The target is an FeS-binding protein from Phycisphaerae, or possibly a single domain of it.

Target sequence: MAAIKKRVWLTFGSKAMVETPALWRMSREYPEVMFDIRQASVTAEIGIMAVLFEGPQEDVAAALNMLQQLGVTVEPIEKSVVEG

Its binding site combines a helical patch with an exposed strand edge. The starting design, a 69-residue minibinder, lays its first helix across the patch and pairs a strand with that edge.

Starting sequence: MSEEERELMKAFLRQLREILKYILETGNIHQLHSATFNKPDGSVISFTMDSEEQVEAALRRIERILAEN

In silico complex, binder last:
Amino acid sequence: MAAIKKRVWLTFGSKAMVETPALWRMSREYPEVMFDIRQASVTAEIGIMAVLFEGPQEDVAAALNMLQQLGVTVEPIEKSVVEG
Amino acid sequence: MSEEERELMKAFLRQLREILKYILETGNIHQLHSATFNKPDGSVISFTMDSEEQVEAALRRIERILAEN
């Protein structure tokens, strides 16, 4: 089981997005996905954070997809090499 | 910082609190390694969670911050 590390920007467009609460739900659903909140910034009505995710590839991909489906904008900071 | 920014920061801290409570409940201590928040006034709130003791300390600190803001 190969573990991967992936860095992303997460953008929460409103306080309501934060109160979903998407990160808490993701952390419960994917206990094998570890994360590190590196730079969370709050301006006006927008929250943005750089997060490093680490875990099995399928779990990390599913966790990021869950955040996206809950309305969080997910943007890779560093692209993964294509895995064949 | 504005009232809106303060409320958003508190919402993030409340979410972090719930994450850490579940981590303690399940024993999954290393799931969240650290959290760093840059406040609009340029100050920084930083948490490191490398042990059960550090998670508990982070929770106490979050409660104090929420109570004072």
């Amino acid at each position: 089981m190969a573990a991967i590390k992936k860095r992303v920007w997460l953008t929460f467009g409103s306080k309501a997005m934060v109160e979903t609460p998407a990160l808490w739900r993701m952390s419960r659903e994917y206990p094998e996905v570890m994360f590190d909140i590196r730079q969370a910034s709050v301006t006006a009505e927008i929250g943005i954070m750089a997060v490093l995710f680490e875990g099995p590839q399928e779990d990390v991909a599913a966790a990021l997809n869950m955040l996206q489906q809950l309305g969080v904008t997910v943007e890779p900071i560093e692209k993964s090499v294509v895995e064949g | 910082m504005s009232e809106e920014e303060r409320e958003l920061m508190k919402a993030f801290l409340r979410q972090l609190r719930e994450i850490l409570k579940y981590i303690l409940e399940t024993g999954n201590i290393h799931q969240l390694h650290s959290a760093t928040f840059n406040k609009p006034d340029g100050s920084v709130i930083s948490f490191t969670m490398d042990s059960e003791e550090q998670v508990e300390a982070a929770l106490r600190r979050i409660e104090r911050i929420l109570a004072e803001n």

All structures and binding outcomes here are computed, so experiments could tell a different story. Each candidate modifies the working design, the best one so far, and is compared with it.

## Position 19: phenylalanine

What happens with I to F at position 19, in the binder's first helix?

Prediction: The change is predicted to diminish binding. Isoleucine nestles against the target's L23, W24 and F35. Phenylalanine keeps the latter two but trades L23 for S27, suggesting that a flat ring fits this hydrophobic patch less well than a branched chain. Isoleucine stays.

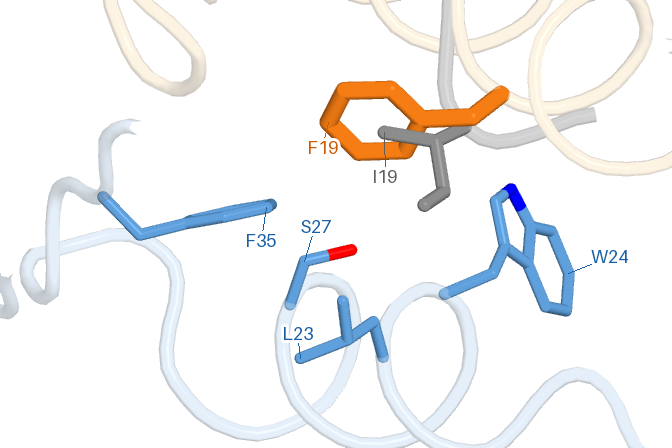
I to F at position 19, with the old side chain gray, the new one orange, and target residues L23, W24, S27 and F35 blue. The close-ups each come from a single predicted structure, whose polar contacts are dashed; the text counts only contacts that most of the models share.

## Position 37: leucine

How does F to L at position 37, on the binder's strand, fare?

Prediction: Binding is predicted to stay about the same. Both side chains rest on the target's A40, so the aromatic ring seems dispensable for this contact. With no clear gain, the working design keeps phenylalanine.

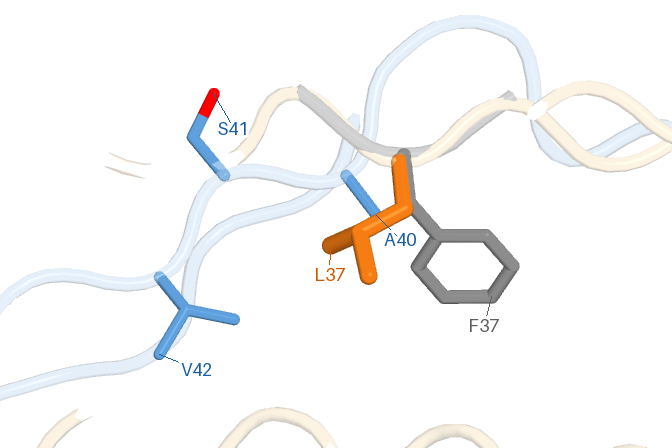
F to L at position 37, beside target residues A40, S41 and V42.

## Position 31: phenylalanine

What about Q to F at position 31, in the loop before the binder's strand?

Prediction: This is predicted to diminish binding sharply. Glutamine hydrogen-bonds to the target's backbone at S27, Y30 and V33, which a phenylalanine side chain cannot do. That is a plausible cause, but the candidate's placement is too uncertain to describe new contacts. It is dropped.

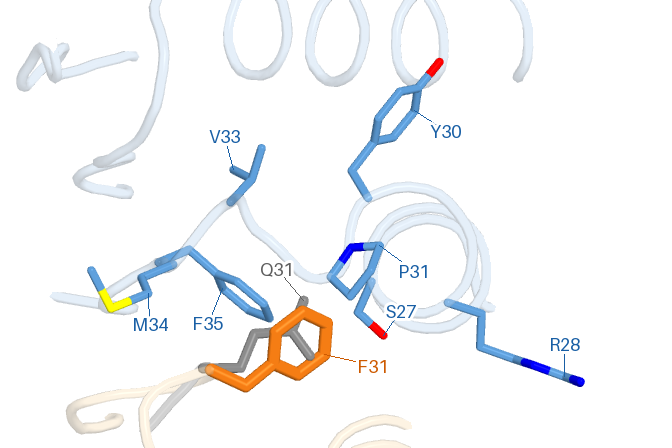
Q to F at position 31, with target residues including S27, Y30, V33 and F35.

## Position 36: valine

What does T to V at position 36 do on the binder's strand?

Prediction: Valine is predicted to boost binding, and it joins the working design. Both residues make the same backbone hydrogen bonds with the target's I37 and A40, so direct contacts don't explain the gain. Valine favors strand geometry and may steady the pairing. Elsewhere, the binder's M9 picks up the target's V42, while the binder's E7 loses its salt bridge to the target's K15.

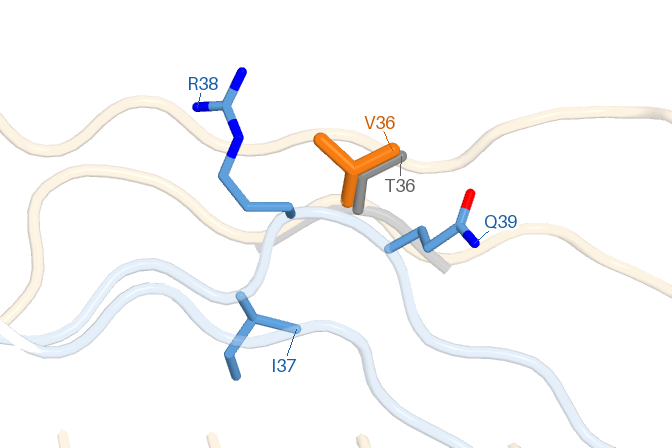
T to V at position 36, alongside target residues I37, R38 and Q39.

## Position 5: isoleucine

Does E to I at position 5, early in the binder's helix, make a difference?

Prediction: The swap is predicted to leave binding largely unchanged. Glutamate touches the target's V42 and T43 and hydrogen-bonds to its A44 backbone, whereas isoleucine only grazes V42 and A44. That bond appears to contribute little overall. Glutamate remains.

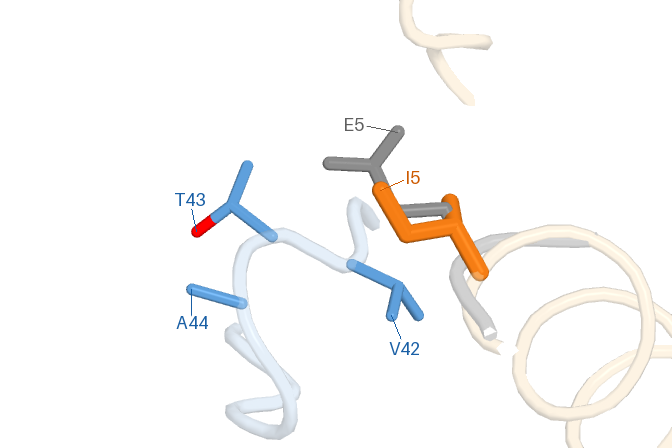
E to I at position 5, near target residues V42, T43 and A44.

## Position 15: tyrosine

What follows from Q to Y at position 15, midway along the binder's helix?

Prediction: Tyrosine is predicted to diminish binding greatly. Glutamine hydrogen-bonds to the target's backbone at A22, L23 and W24. Tyrosine reaches the target's M17 and M49 but keeps only the L23 bond. Its bulk may also disturb the helix's seating, since the binder's E5 loses its bond to the target's A44. The change is discarded.

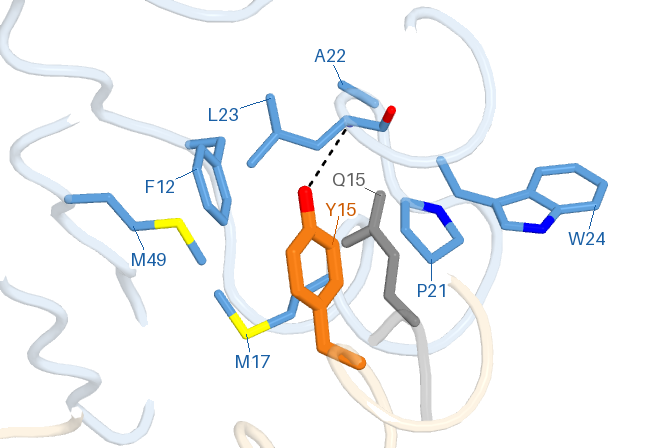
Q to Y at position 15, among target residues including M17, A22, L23, W24 and M49.

## Position 33: arginine

How does H to R at position 33, just before the binder's strand, play out?

Prediction: It is predicted to boost binding and is carried forward. Arginine keeps the backbone hydrogen bond to the target's D36 but loses histidine's packing against it. No new contact accounts for the gain, though a positive charge may suit that acidic neighbor.

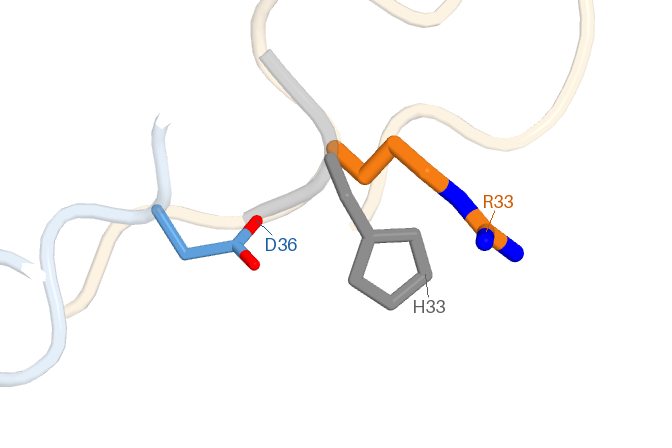
H to R at position 33, next to target residue D36.

## Position 15: valine

What is the effect of Q to V at position 15 in the binder's helix?

Prediction: This change is predicted to diminish binding, so glutamine stays. Valine touches the target's V18 and P21, but its side chain cannot hydrogen-bond to the target's backbone at A22, L23 and W24. The hydrophobic contact probably fails to repay that loss.

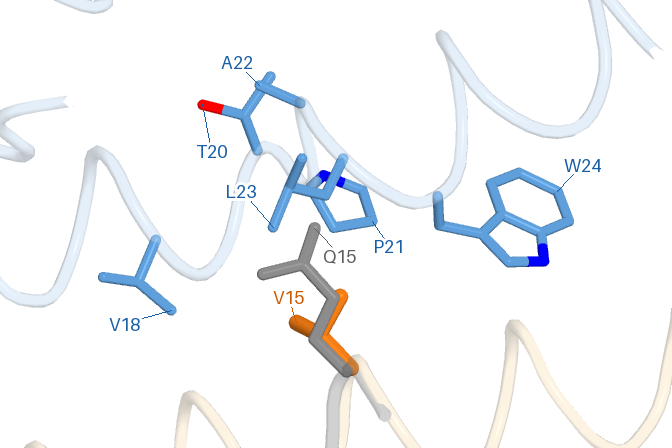
Q to V at position 15, with target residues including V18, P21, A22, L23 and W24.

## Position 23: leucine

Does I to L at position 23, late in the binder's helix, matter?

Prediction: Binding is predicted to hold roughly level. Neither residue makes lasting contact with the target, and the two are alike in size and hydrophobicity. The working design keeps isoleucine.

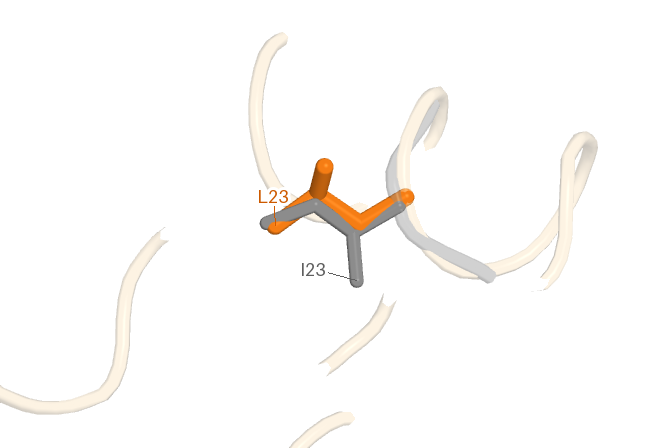
I to L at position 23, with no target residue near enough to draw.

## Positions 8 and 19

What if the binder's helix takes both L to V at position 8 and I to W at position 19?

Prediction: Together they are predicted to diminish binding severely. The shorter valine retains the target's V18 and V42 but loses its K15 and E45. Tryptophan gains a hydrogen bond to the target's S27 yet, like phenylalanine earlier, gives up its L23. Either change could be responsible, and neither is kept.

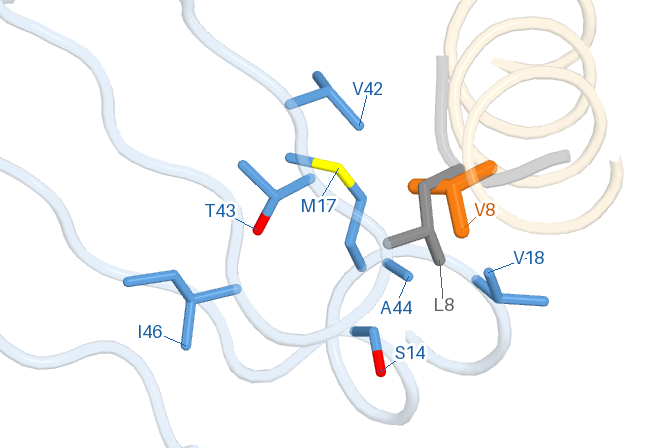
L to V at position 8, with target residues including V18, V42 and I46.

## Positions 35 and 37

How does the binder's strand respond to A to R at position 35 plus F to L at position 37?

Prediction: The pair is predicted to diminish binding substantially and is set aside. Position 35 still touches the target's I37, and position 37 its A40, so these contacts explain little. Leucine alone is neutral in an earlier design, which casts suspicion on placing a long, charged arginine against the target's hydrophobic I37.

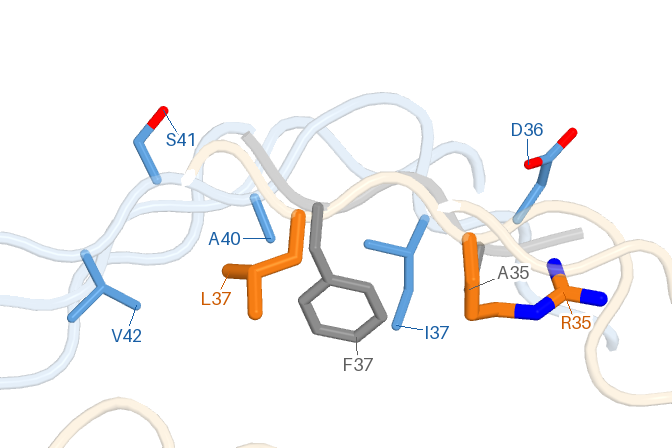
A to R at position 35 and F to L at position 37, with target residues including D36, I37 and A40.

## Positions 18 and 32

What comes of E to M at position 18, in the binder's helix, with L to M at position 32, in its loop?

Prediction: This combination is predicted to boost binding, and both changes enter the working design. Position 18 loses a hydrogen bond to the target's W24 but still lies against it and now reaches its P21. Position 32 keeps the target's F35 and shifts from its D36 to I37. Flexible, nonpolar methionines plausibly suit these hydrophobic surfaces, though their contributions cannot be separated.

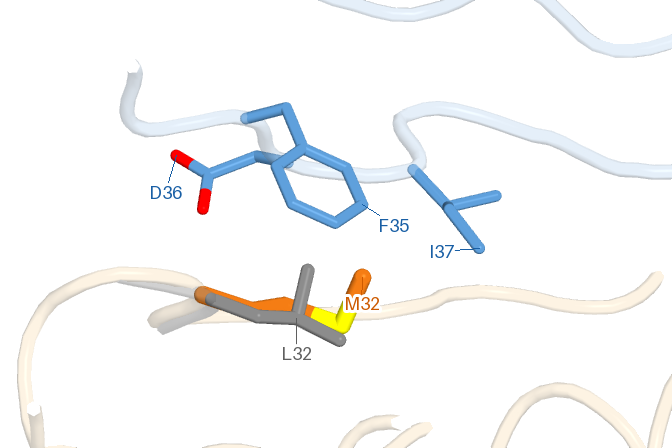
L to M at position 32, beside target residues F35, D36 and I37.

## Positions 5 and 12

What do E to Y at position 5 and F to A at position 12 do in the binder's helix?

Prediction: They are predicted to diminish binding steeply and are not adopted. The binder's phenylalanine fills a pocket formed by the target's F12, V18, A40, V42, G47 and M49, while alanine merely brushes V18. Tyrosine keeps the target's V42 but loses the bond to its A44. The emptied pocket is the likelier cause, although no candidate tests it alone.

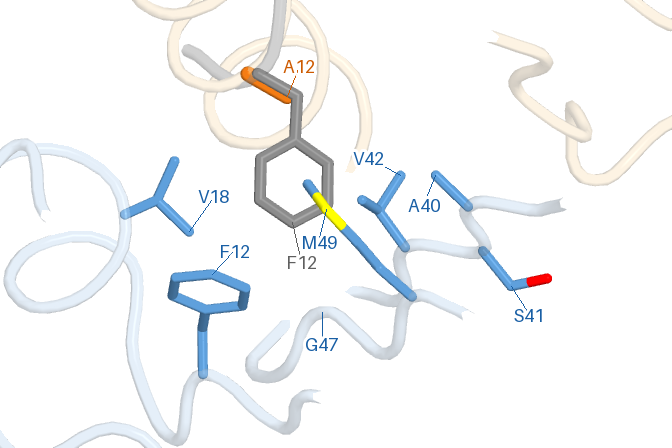
F to A at position 12, amid target residues including F12, V18, V42 and M49.

## Position 4: histidine

Where does E to H at position 4, near the binder's N terminus, lead?

Prediction: Histidine is predicted to leave binding much as it is. Glutamate only skims the target's A44 and E45, while histidine hydrogen-bonds to the A44 backbone and leans on E45. Contacts at this rim seem to count for little, and the change is not retained.

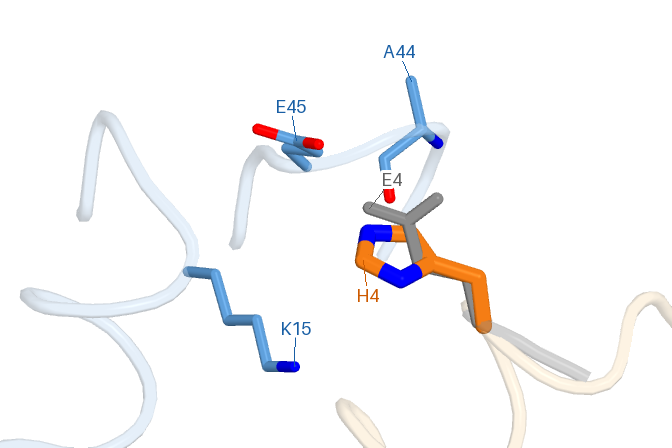
E to H at position 4, near target residues K15, A44 and E45.

## Position 19: glutamate

How does I to E at position 19 in the binder's helix turn out?

Prediction: Glutamate is predicted to diminish binding heavily. Of the target's L23, W24 and F35, only W24 remains in contact. Lost packing and the cost of burying a charge in a hydrophobic patch are likely reasons. Isoleucine is kept.

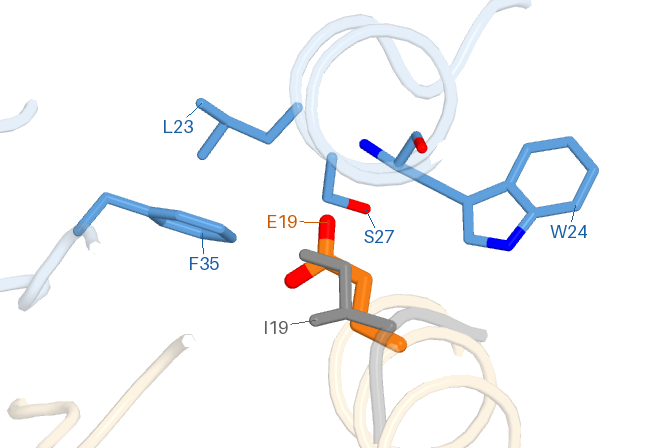
I to E at position 19, facing target residues L23, W24, S27 and F35.

## Positions 15 and 34

What results from Q to I at position 15, in the binder's helix, with S to K at position 34, on its strand?

Prediction: Binding is predicted to be about unchanged. Isoleucine touches the target's P21 but forfeits glutamine's hydrogen bonds. Lysine preserves the strand pairing and settles against the target's acidic D36, though close to its positive R38. Lysine may offset a loss, or isoleucine may simply be tolerated. Neither is carried forward.

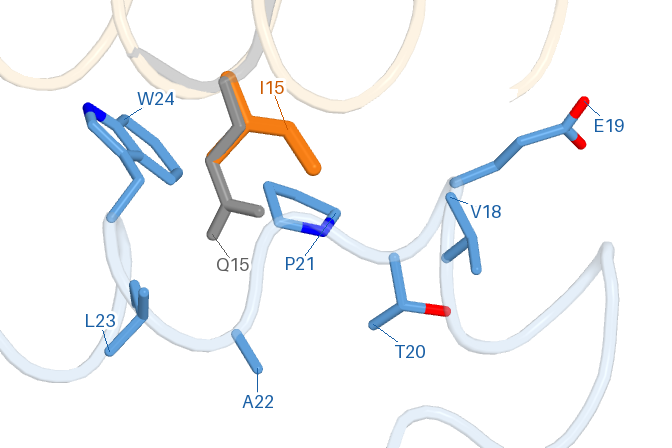
Q to I at position 15, with target residues including P21, A22, L23 and W24.

## The final design

The best design combines T to V at position 36, H to R at position 33, E to M at position 18 and L to M at position 32. Together these are predicted to boost binding greatly over the start. The interface is modelled with confidence, and in it the binder's R33 forms salt bridges with the target's D36 and E54.

Final sequence: MSEEERELMKAFLRQLRMILKYILETGNIHQMRSAVFNKPDGSVISFTMDSEEQVEAALRRIERILAEN

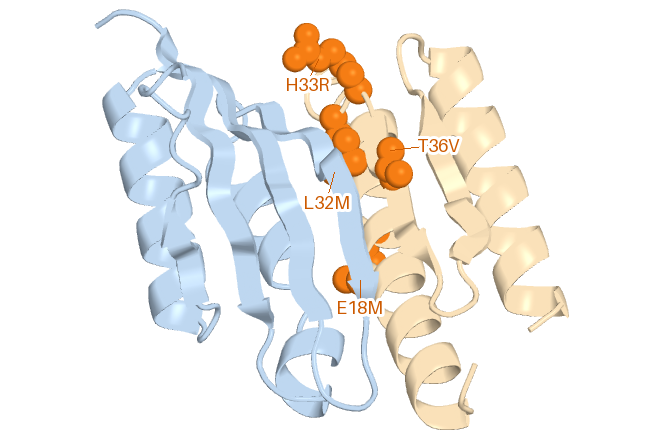
The final complex, with the target pale blue, the binder pale orange, and side chains that differ from the start as orange spheres.

## What this target wants

The predictions favor a binder helix with a well-fitted hydrophobic face. It places L8 and a large residue such as F12 against the target's V18 and V42, and a branched I19 against the target's L23, W24 and F35. Glutamines at binder positions 15 and 31 supply hydrogen bonds to the target's backbone, although isoleucine at 15 is tolerated alongside lysine at 34.

Along the target's strand edge, the predictions favor backbone pairing through binder positions 34, 36 and 38, with valine at 36 and arginine at 33 near the target's acidic residues. Methionines at 18 and 32 are favored as a pair, while the single changes at 4, 5, 23 and 37 matter little.

The predictions argue against aromatic rings at binder positions 15, 19 and 31, valine at 15 and a negative charge at 19. Less certainly, because the evidence comes from paired changes, they also discourage shrinking positions 8 or 12 and putting arginine at 35.